# A nanobody interface with a Curtobacterium PadR family transcriptional regulator

Target sequence: MSTPELREPAFWVLTTLARGRAHGYGIIQSVAELSAGNVALAVTTLYKTLERLESDGLVEGAGDEVTGGRLRRYYALTSAGTRRLEDETERLALKVRALEAGLRRPSVAPGRAVGA

Starting nanobody sequence: EVQLVESGGGLVQPGGSLRLSCAASGFKSDSYYEIGWVRRAPGKGEELVARITSYSGSTYYADSVKGRFTISADISKNTAYLQMNSLRVEDTAVYYCARQDYDDDDPEGTVIWGQGTLVTVSS

Modelled complex:
Amino acid sequence: MSTPELREPAFWVLTTLARGRAHGYGIIQSVAELSAGNVALAVTTLYKTLERLESDGLVEGAGDEVTGGRLRRYYALTSAGTRRLEDETERLALKVRALEAGLRRPSVAPGRAVGA
Amino acid sequence: EVQLVESGGGLVQPGGSLRLSCAASGFKSDSYYEIGWVRRAPGKGEELVARITSYSGSTYYADSVKGRFTISADISKNTAYLQMNSLRVEDTAVYYCARQDYDDDDPEGTVIWGQGTLVTVSS
């Protein structure tokens, strides 16, 4: 059985963290950049997603600091998170191959030659 | 008019226990937030001791306190608690409750600090 599809927020959060650890605001900025502006995570969606990914063992805390009067928690992929993202790549490749094959299907009746 | 009201500090012998409380008022009711304690010992920098999140109750603990301190929250009372067991002399510090709220207008988060609660661990 294949793993369940990553929901779009989880996909983008994991993809951001594959580039290095980040705090929540940094993740929002990177998602917008990586998606070419097509995805903007609402703050509540981001933090709910991070908590689920932590609970699933895909993301972990990667440092906490008090800087400039702010509490910042950094997040990073775990080994399981990296593997989950690698599996997602294969799953998406399968979908792309199926789509491309479908779009190249020949028309219904070969031999319906033009008469004109 | 947001505020944090802290209580529960004091003097205790090594091996003893204390429970800190932090009651929040005036905050937006639907925000995502984290609440916890930062401590500062004399002549030292700040250390995030523990924090808990508003949705799932996910927790963080500094390595120096894991297994000895427990953070919890009562959402209905807007109050967080830090149970400190097996206290050591090196836990002596001023403990500041801090709450960081996030929303789409301030995704970096806005922090409100309590006034600080002295915890002294001494034989």

The site on the regulator combines a helical surface, including Y25, V43, Y47 and E51, with two strands and their connecting loop, from D64 to Y75. The nanobody meets it with all three binding loops (CDR1, CDR2 and CDR3) and part of its framework. Numbering is sequential along each chain and follows no antibody scheme.

All structures and binding changes here come from computational prediction, not from measurement. Each variant is made from the current lead, initially the starting nanobody, and compared with it.

## CDR2 beside target E51 and R73

What happens when CDR2 takes R51W, T53A and S58H together?

The combination is predicted to be harmful. W51 packs against target L71, whereas arginine lay against the like-charged R73, and H58 turns a glancing contact into a hydrogen bond with target E54. A53, however, loses threonine's hydrogen bond and packing with target E51. That loss may outweigh the gains, but the three effects cannot be separated.

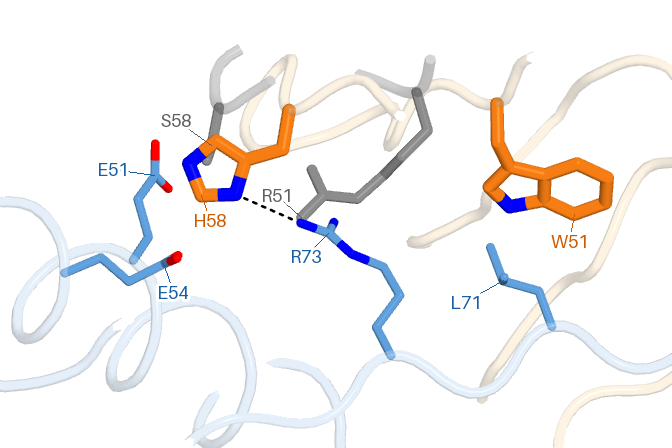
S58H and R51W near target E51, E54, L71 and R73, with old side chains in gray, new ones in orange and target residues in blue. Each close-up shows one of several predicted models, with close polar atoms joined by dashes; the discussion ignores those that don't recur across predictions.

## The binding loops along the helical surface

How does P107Y in CDR3 fare?

It is predicted to be very harmful. Proline rests against target Y25, and with tyrosine the nanobody has no reliable modelled placement. Proline is compact and restricts the backbone, so a large aromatic replacement may disturb both the fit and the shape of the loop.

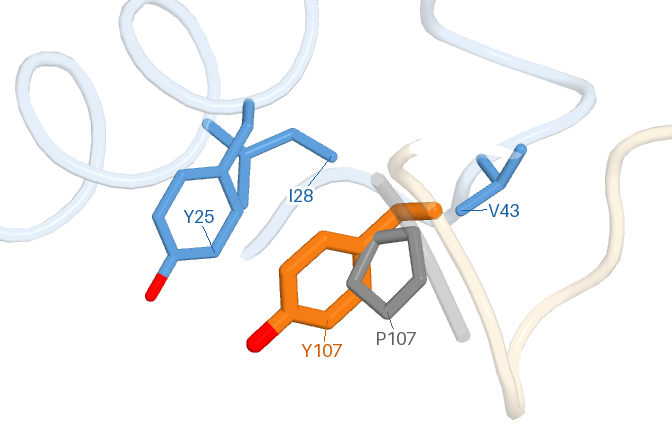
P107Y with target Y25, I28 and V43.

What follows from E34A in CDR1 with Y102F and D106G in CDR3?

The prediction is strongly harmful, and the bound arrangement becomes uncertain. In the current lead, Y102 packs against target V43 and Y47, while E34 and D106 only graze target Y75 and R70, respectively. Losing the tyrosine hydroxyl or loosening the loop with glycine could matter, though no replacement is isolated.

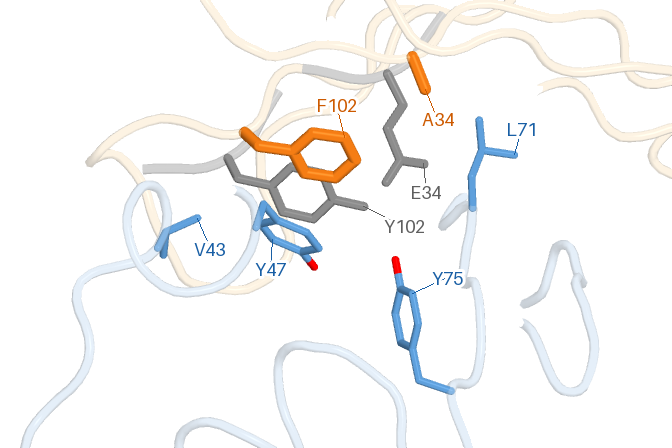
Y102F and E34A with target V43, Y47, L71 and Y75.

What does P107I do in CDR3?

This replacement is predicted to be harmful. Isoleucine keeps proline's contact with target Y25 and also reaches I28 and V43, so the contacts do not explain the decline. As with tyrosine, the cost may lie in giving up proline's restraint on the backbone.

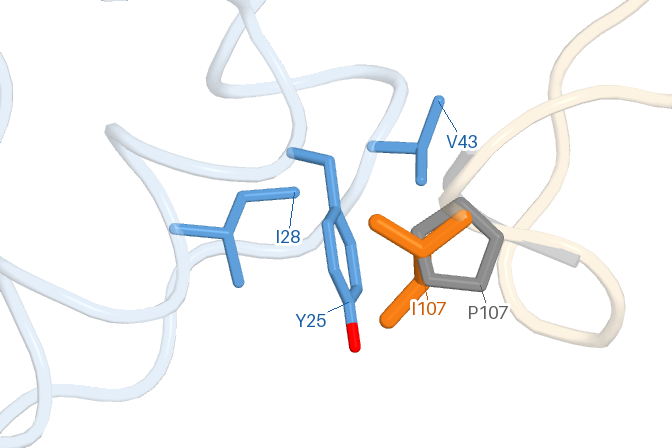
P107I with target Y25, I28 and V43.

How do Y32D and E34D in CDR1 combine with R51Y in CDR2?

Together they are predicted to be very harmful. The variant removes Y32, which packs against target Y47 and E51 and hydrogen-bonds to the latter, along with the arginine that touches target R73. It also shortens the lightly engaged E34. No dependable pose emerges, so repulsion between D32 and target E51 is only one possible cause.

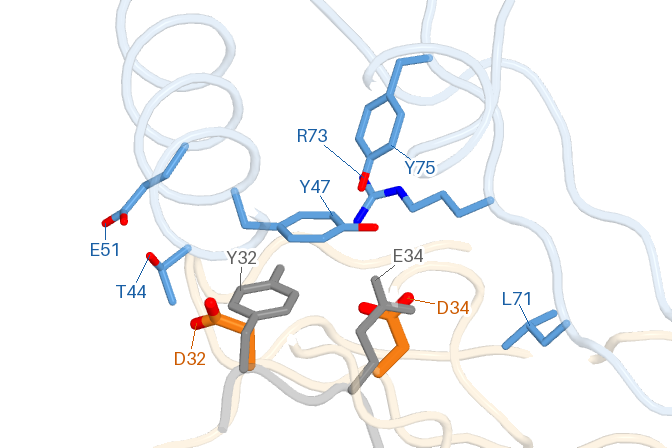
Y32D and E34D with target residues including Y47, E51 and Y75.

What is the effect of Y32N in CDR1 with Y102L and P107D in CDR3?

A strongly harmful effect is predicted, and the new contacts cannot be assigned reliably. The original tyrosines both lie against target Y47, and the proline against target Y25. Replacing all three rings plausibly strips away much of the fit to the helices, although each one's share is unknown.

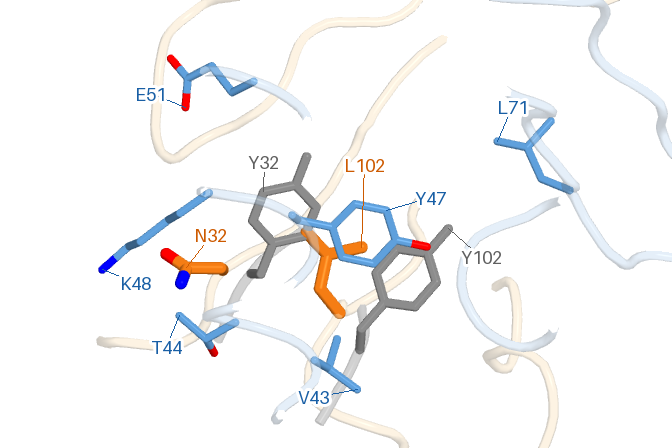
Y32N and Y102L with target residues including V43, Y47 and E51.

## Around target V43 and the L71 strand

Where does D103N in CDR3 leave the design?

It is predicted to be harmless, with essentially no change, and is not carried forward. Aspartate and asparagine both just brush target V43. Removing the negative charge while keeping a similar shape seems to matter little here.

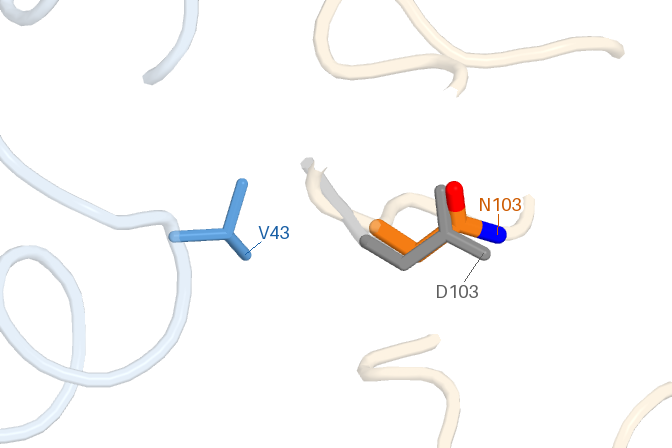
D103N beside target V43.

How does the nanobody respond to Q100N in CDR3?

The replacement is predicted to be harmful. Glutamine both packs against target L71 and hydrogen-bonds to its backbone. Asparagine, one carbon shorter, keeps the bond but loses the packing, which may be the cost in this otherwise unchanged loop.

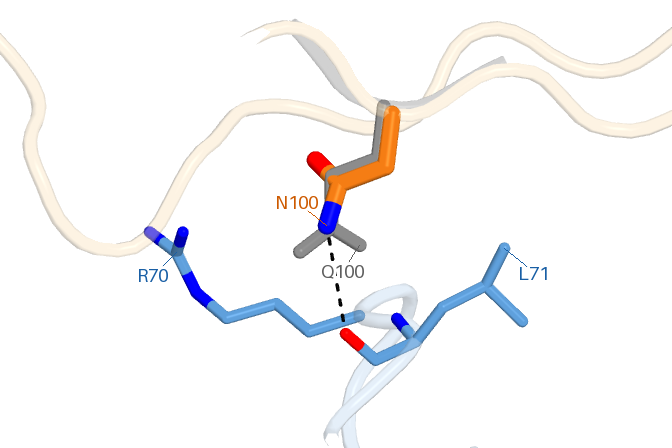
Q100N with target R70 and L71.

What comes of T53E in CDR2 with Q100N and D103S in CDR3?

This set is predicted to be harmful. Position 53 trades its contacts with target E51 for a salt bridge to R73 and a hydrogen bond to Y75, but brings a negative charge near target E54. S103 still only skims target V43. N100 again loses its packing against target L71, and since that replacement is unfavorable alone, the decline cannot be pinned on E53.

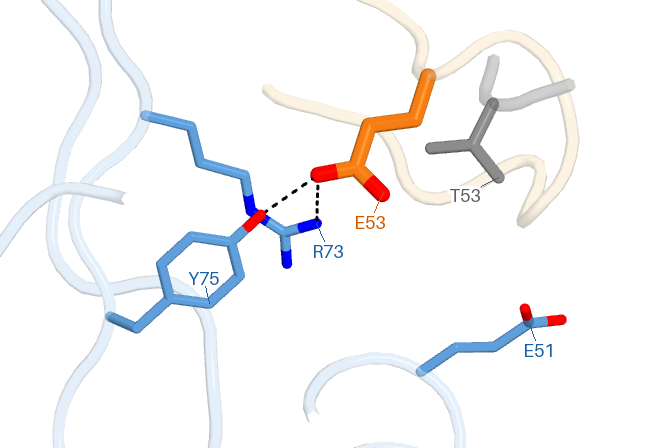
T53E with target E51, R73 and Y75.

What if R51Y in CDR2 accompanies Y102E and G109K in CDR3?

The result is predicted to be very harmful, with no trustworthy bound pose. Beforehand, R51 touches target R73, Y102 lies against target V43 and Y47, and the backbone of G109 hydrogen-bonds to target R70. A charge may suit the aromatic site poorly, and lysine may crowd the place glycine occupies, but neither idea is tested separately.

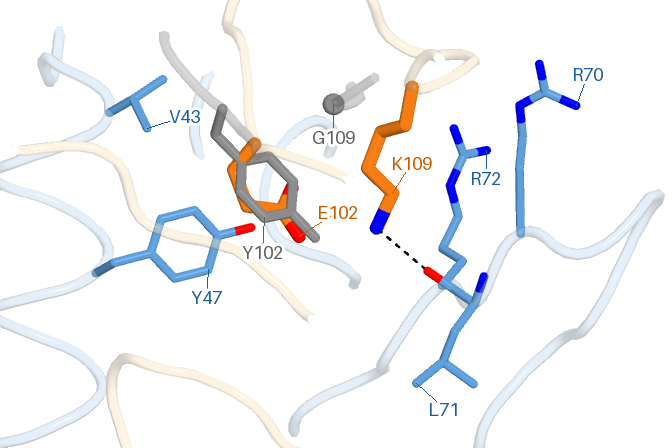
Y102E and G109K with target V43, Y47, R70, L71 and R72.

How does Q100M in CDR3 compare with the current lead?

Methionine is predicted to be harmful here. It preserves glutamine's packing against target L71 but lacks the amide that bonds to the backbone. This suggests that the edge of the target strand favors a polar partner.

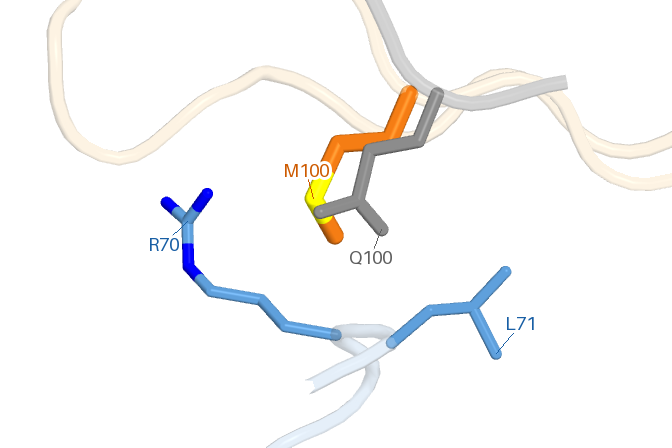
Q100M with target R70 and L71.

And Q100L at the same position?

Leucine is predicted to be very harmful, leaving the nanobody's placement unresolved. Its side chain cannot reproduce glutamine's hydrogen bond to the target L71 backbone. Its branched shape may also be harder to accommodate than flexible methionine.

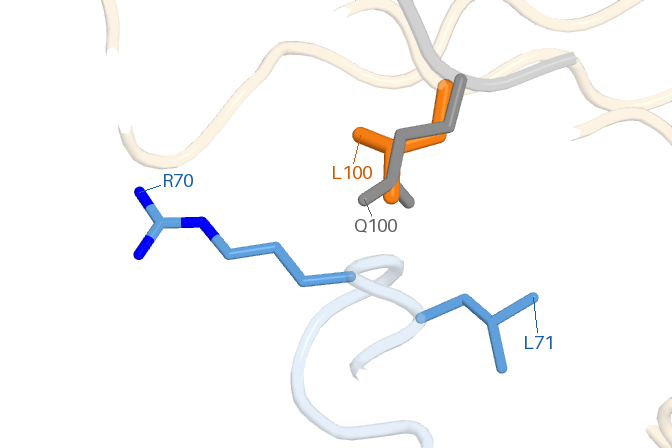
Q100L with target R70 and L71.

What does D103T bring to CDR3?

It is predicted to be helpful, and this variant becomes the current lead. Threonine, like aspartate, makes only marginal contact with target V43, while framework L48 gains packing against target V66. The local contacts do not explain the benefit. Since asparagine makes no difference, threonine's branched shape may matter more than the loss of charge.

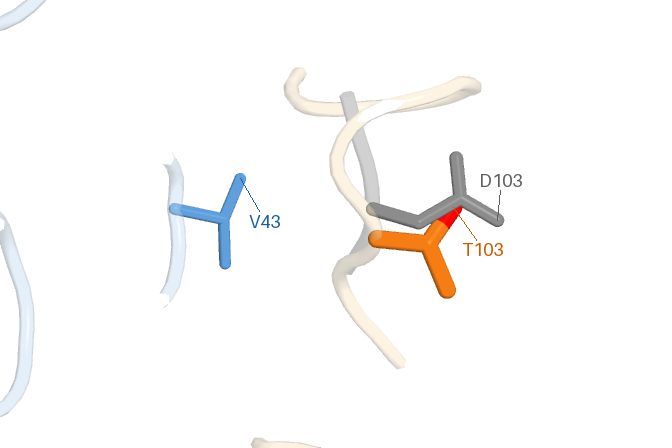
D103T beside target V43.

With T103 in place, how does E34M in CDR1 fare?

The prediction is helpful, and M34 joins the current lead. Glutamate scarcely reaches target L71 and R73, whereas methionine packs against L71, R72 and R73. A flexible nonpolar chain probably suits the leucine and the hydrocarbon portions of the arginines, despite their positive tips. The gain comes even though binder Y32 loses contact with target T44 and binder Y55 loses a hydrogen bond to target Y75.

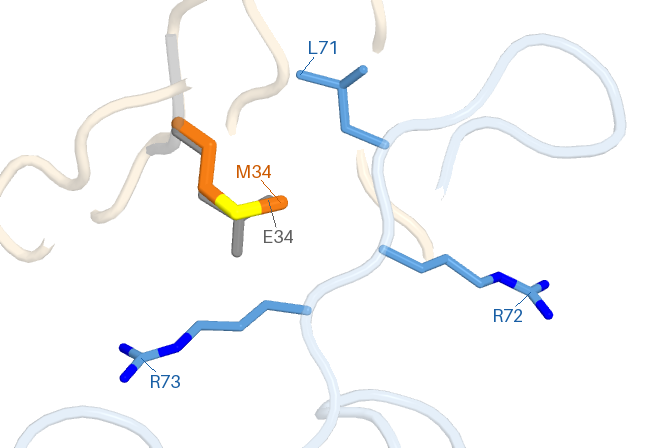
E34M with target L71, R72 and R73.

## CDR3 at the target's R70 loop

What happens when CDR3 takes Q100S, D106N and E108K?

The trio is predicted to be helpful, and all three pass into the current lead. S100 keeps the hydrogen bond to the target L71 backbone without glutamine's packing, and position 106 has no persistent contact before or after. K108 still lies against target Y25 and R70 but loses the salt bridge and backbone hydrogen bond to R70.

Elsewhere, binder V111 gains packing against target G69, and framework W113 gains a hydrogen bond to that glycine's backbone. Binder M34 and V38 lose contact with target R72 and V66, respectively. CDR3 may be settling differently against the target loop, but no single replacement can take the credit.

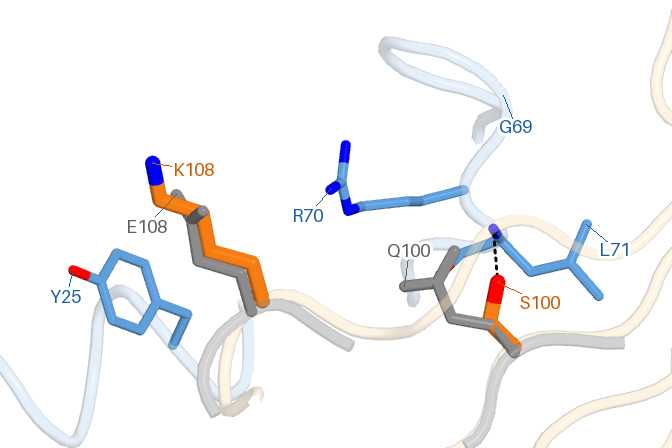
E108K and Q100S with target Y25, G69, R70 and L71.

## Along the target from A42 to E51

What is the result of Y102D in CDR3?

It is predicted to be very harmful. In the current lead, Y102 packs against target Y47 and hydrogen-bonds to the backbone of target L71, spanning helix and strand. Aspartate touches and hydrogen-bonds to Y47 but loses the link to L71, probably because it is too short. Binder Y55 and K108 also lose packing against target K48 and R70, although M34 regains target R72.

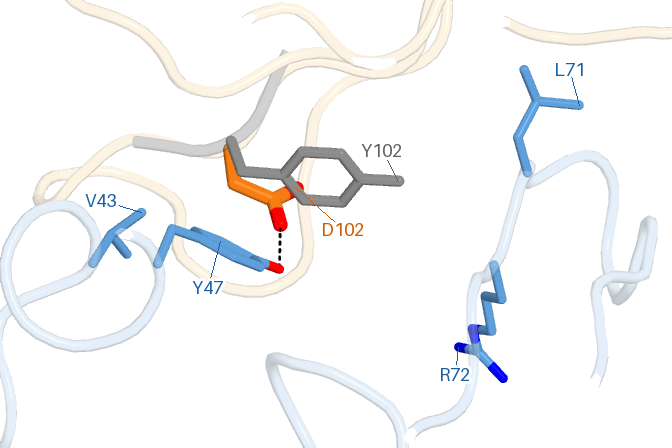
Y102D with target V43, Y47, L71 and R72.

How does S56H affect CDR2?

Histidine is predicted to be harmless but no improvement, so the current lead keeps serine. Both residues pack against target E51 and bond to it through their own backbone. Histidine adds another hydrogen bond to E51 without evident benefit, perhaps because that bond competes with water.

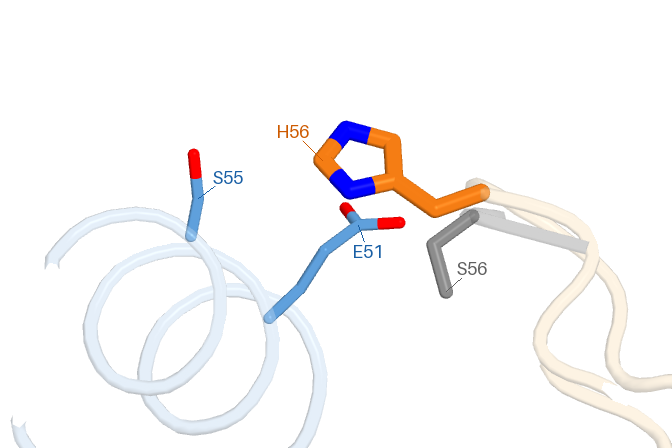
S56H with target E51 and S55.

What does Y102L do on its own in CDR3?

The predicted effect is strongly harmful. Leucine retains packing against target Y47, but its side chain cannot bond to the L71 backbone. Binder Y55 and S56 lose contacts with target K48 and E51, and gains at binder Y32 and V38 do not compensate. Together with the aspartate result, this suggests that touching Y47 is not enough without tyrosine's reach to the strand.

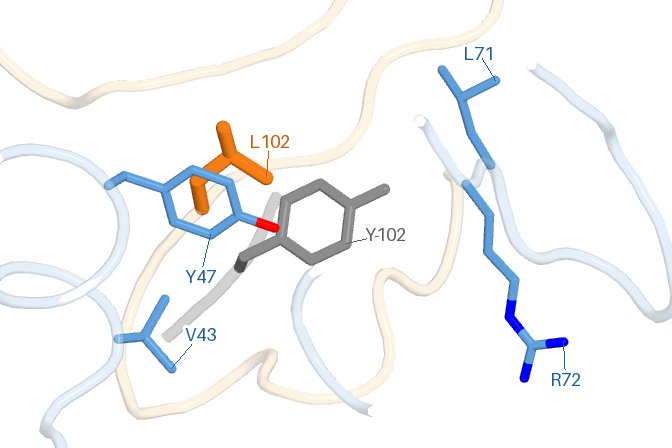
Y102L with target V43, Y47, L71 and R72.

Where does D104E in CDR3 leave the design?

It is predicted to be harmless, leaving the design about level, and is not adopted. Glutamate keeps aspartate's packing against target A42 and its hydrogen bond to the V43 backbone. It adds packing against V43, and binder M34 regains target R72, yet either acid appears to serve equally well.

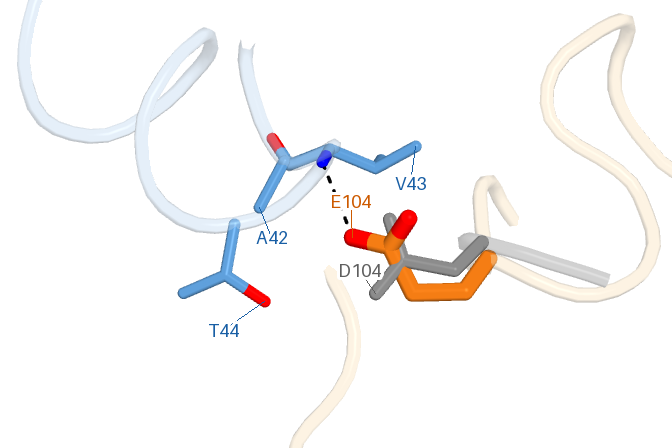
D104E with target A42, V43 and T44.

## The whole interface

The best design overall carries E34M, Q100S, D103T, D106N and E108K. It is predicted to bind far better than the starting nanobody, and its interface is modelled with confidence.

Final nanobody sequence: EVQLVESGGGLVQPGGSLRLSCAASGFKSDSYYMIGWVRRAPGKGEELVARITSYSGSTYYADSVKGRFTISADISKNTAYLQMNSLRVEDTAVYYCARSDYTDDNPKGTVIWGQGTLVTVSS

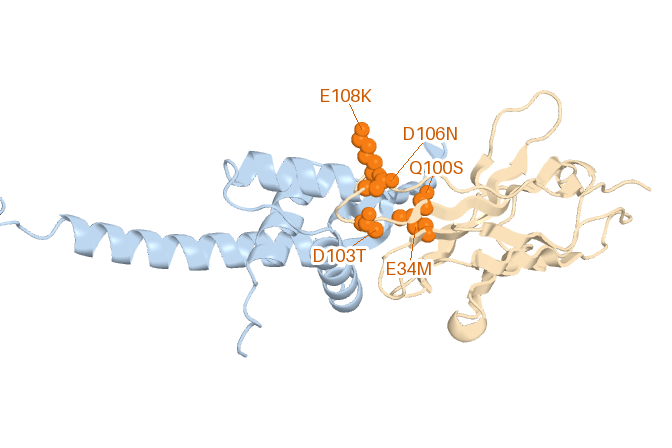
The final complex, with the target in pale blue, the nanobody in pale orange and side chains that differ from the start as orange spheres.

The predictions favor a binder that engages the helices and the strands together. Binder Y32 and Y55 pack against target Y47, S56 meets target E51, and an acid at 104 bonds to the target V43 backbone. Across the site, binder L48 and Y60 lie against target D64, which also forms a salt bridge with binder R51, while K108, G109, V111 and W113 hold the target loop at G69 and R70.

The clearest preferences are for tyrosine at 102 to span target Y47 and L71, proline at 107 against target Y25, and nonpolar methionine at 34 against the strand. Position 100 appears to want a polar side chain that bonds to the target L71 backbone, either glutamine or, alongside N106 and K108, serine, although asparagine shows that the bond alone is no guarantee. Threonine is favored at 103 despite hardly touching the target.

The predictions argue against shortening Y102, replacing P107 or making position 100 hydrophobic and, less directly, against removing Y32. They also caution against choosing a residue just because it adds contacts, since those added at 56, 104 and 107 bring no predicted gain in binding.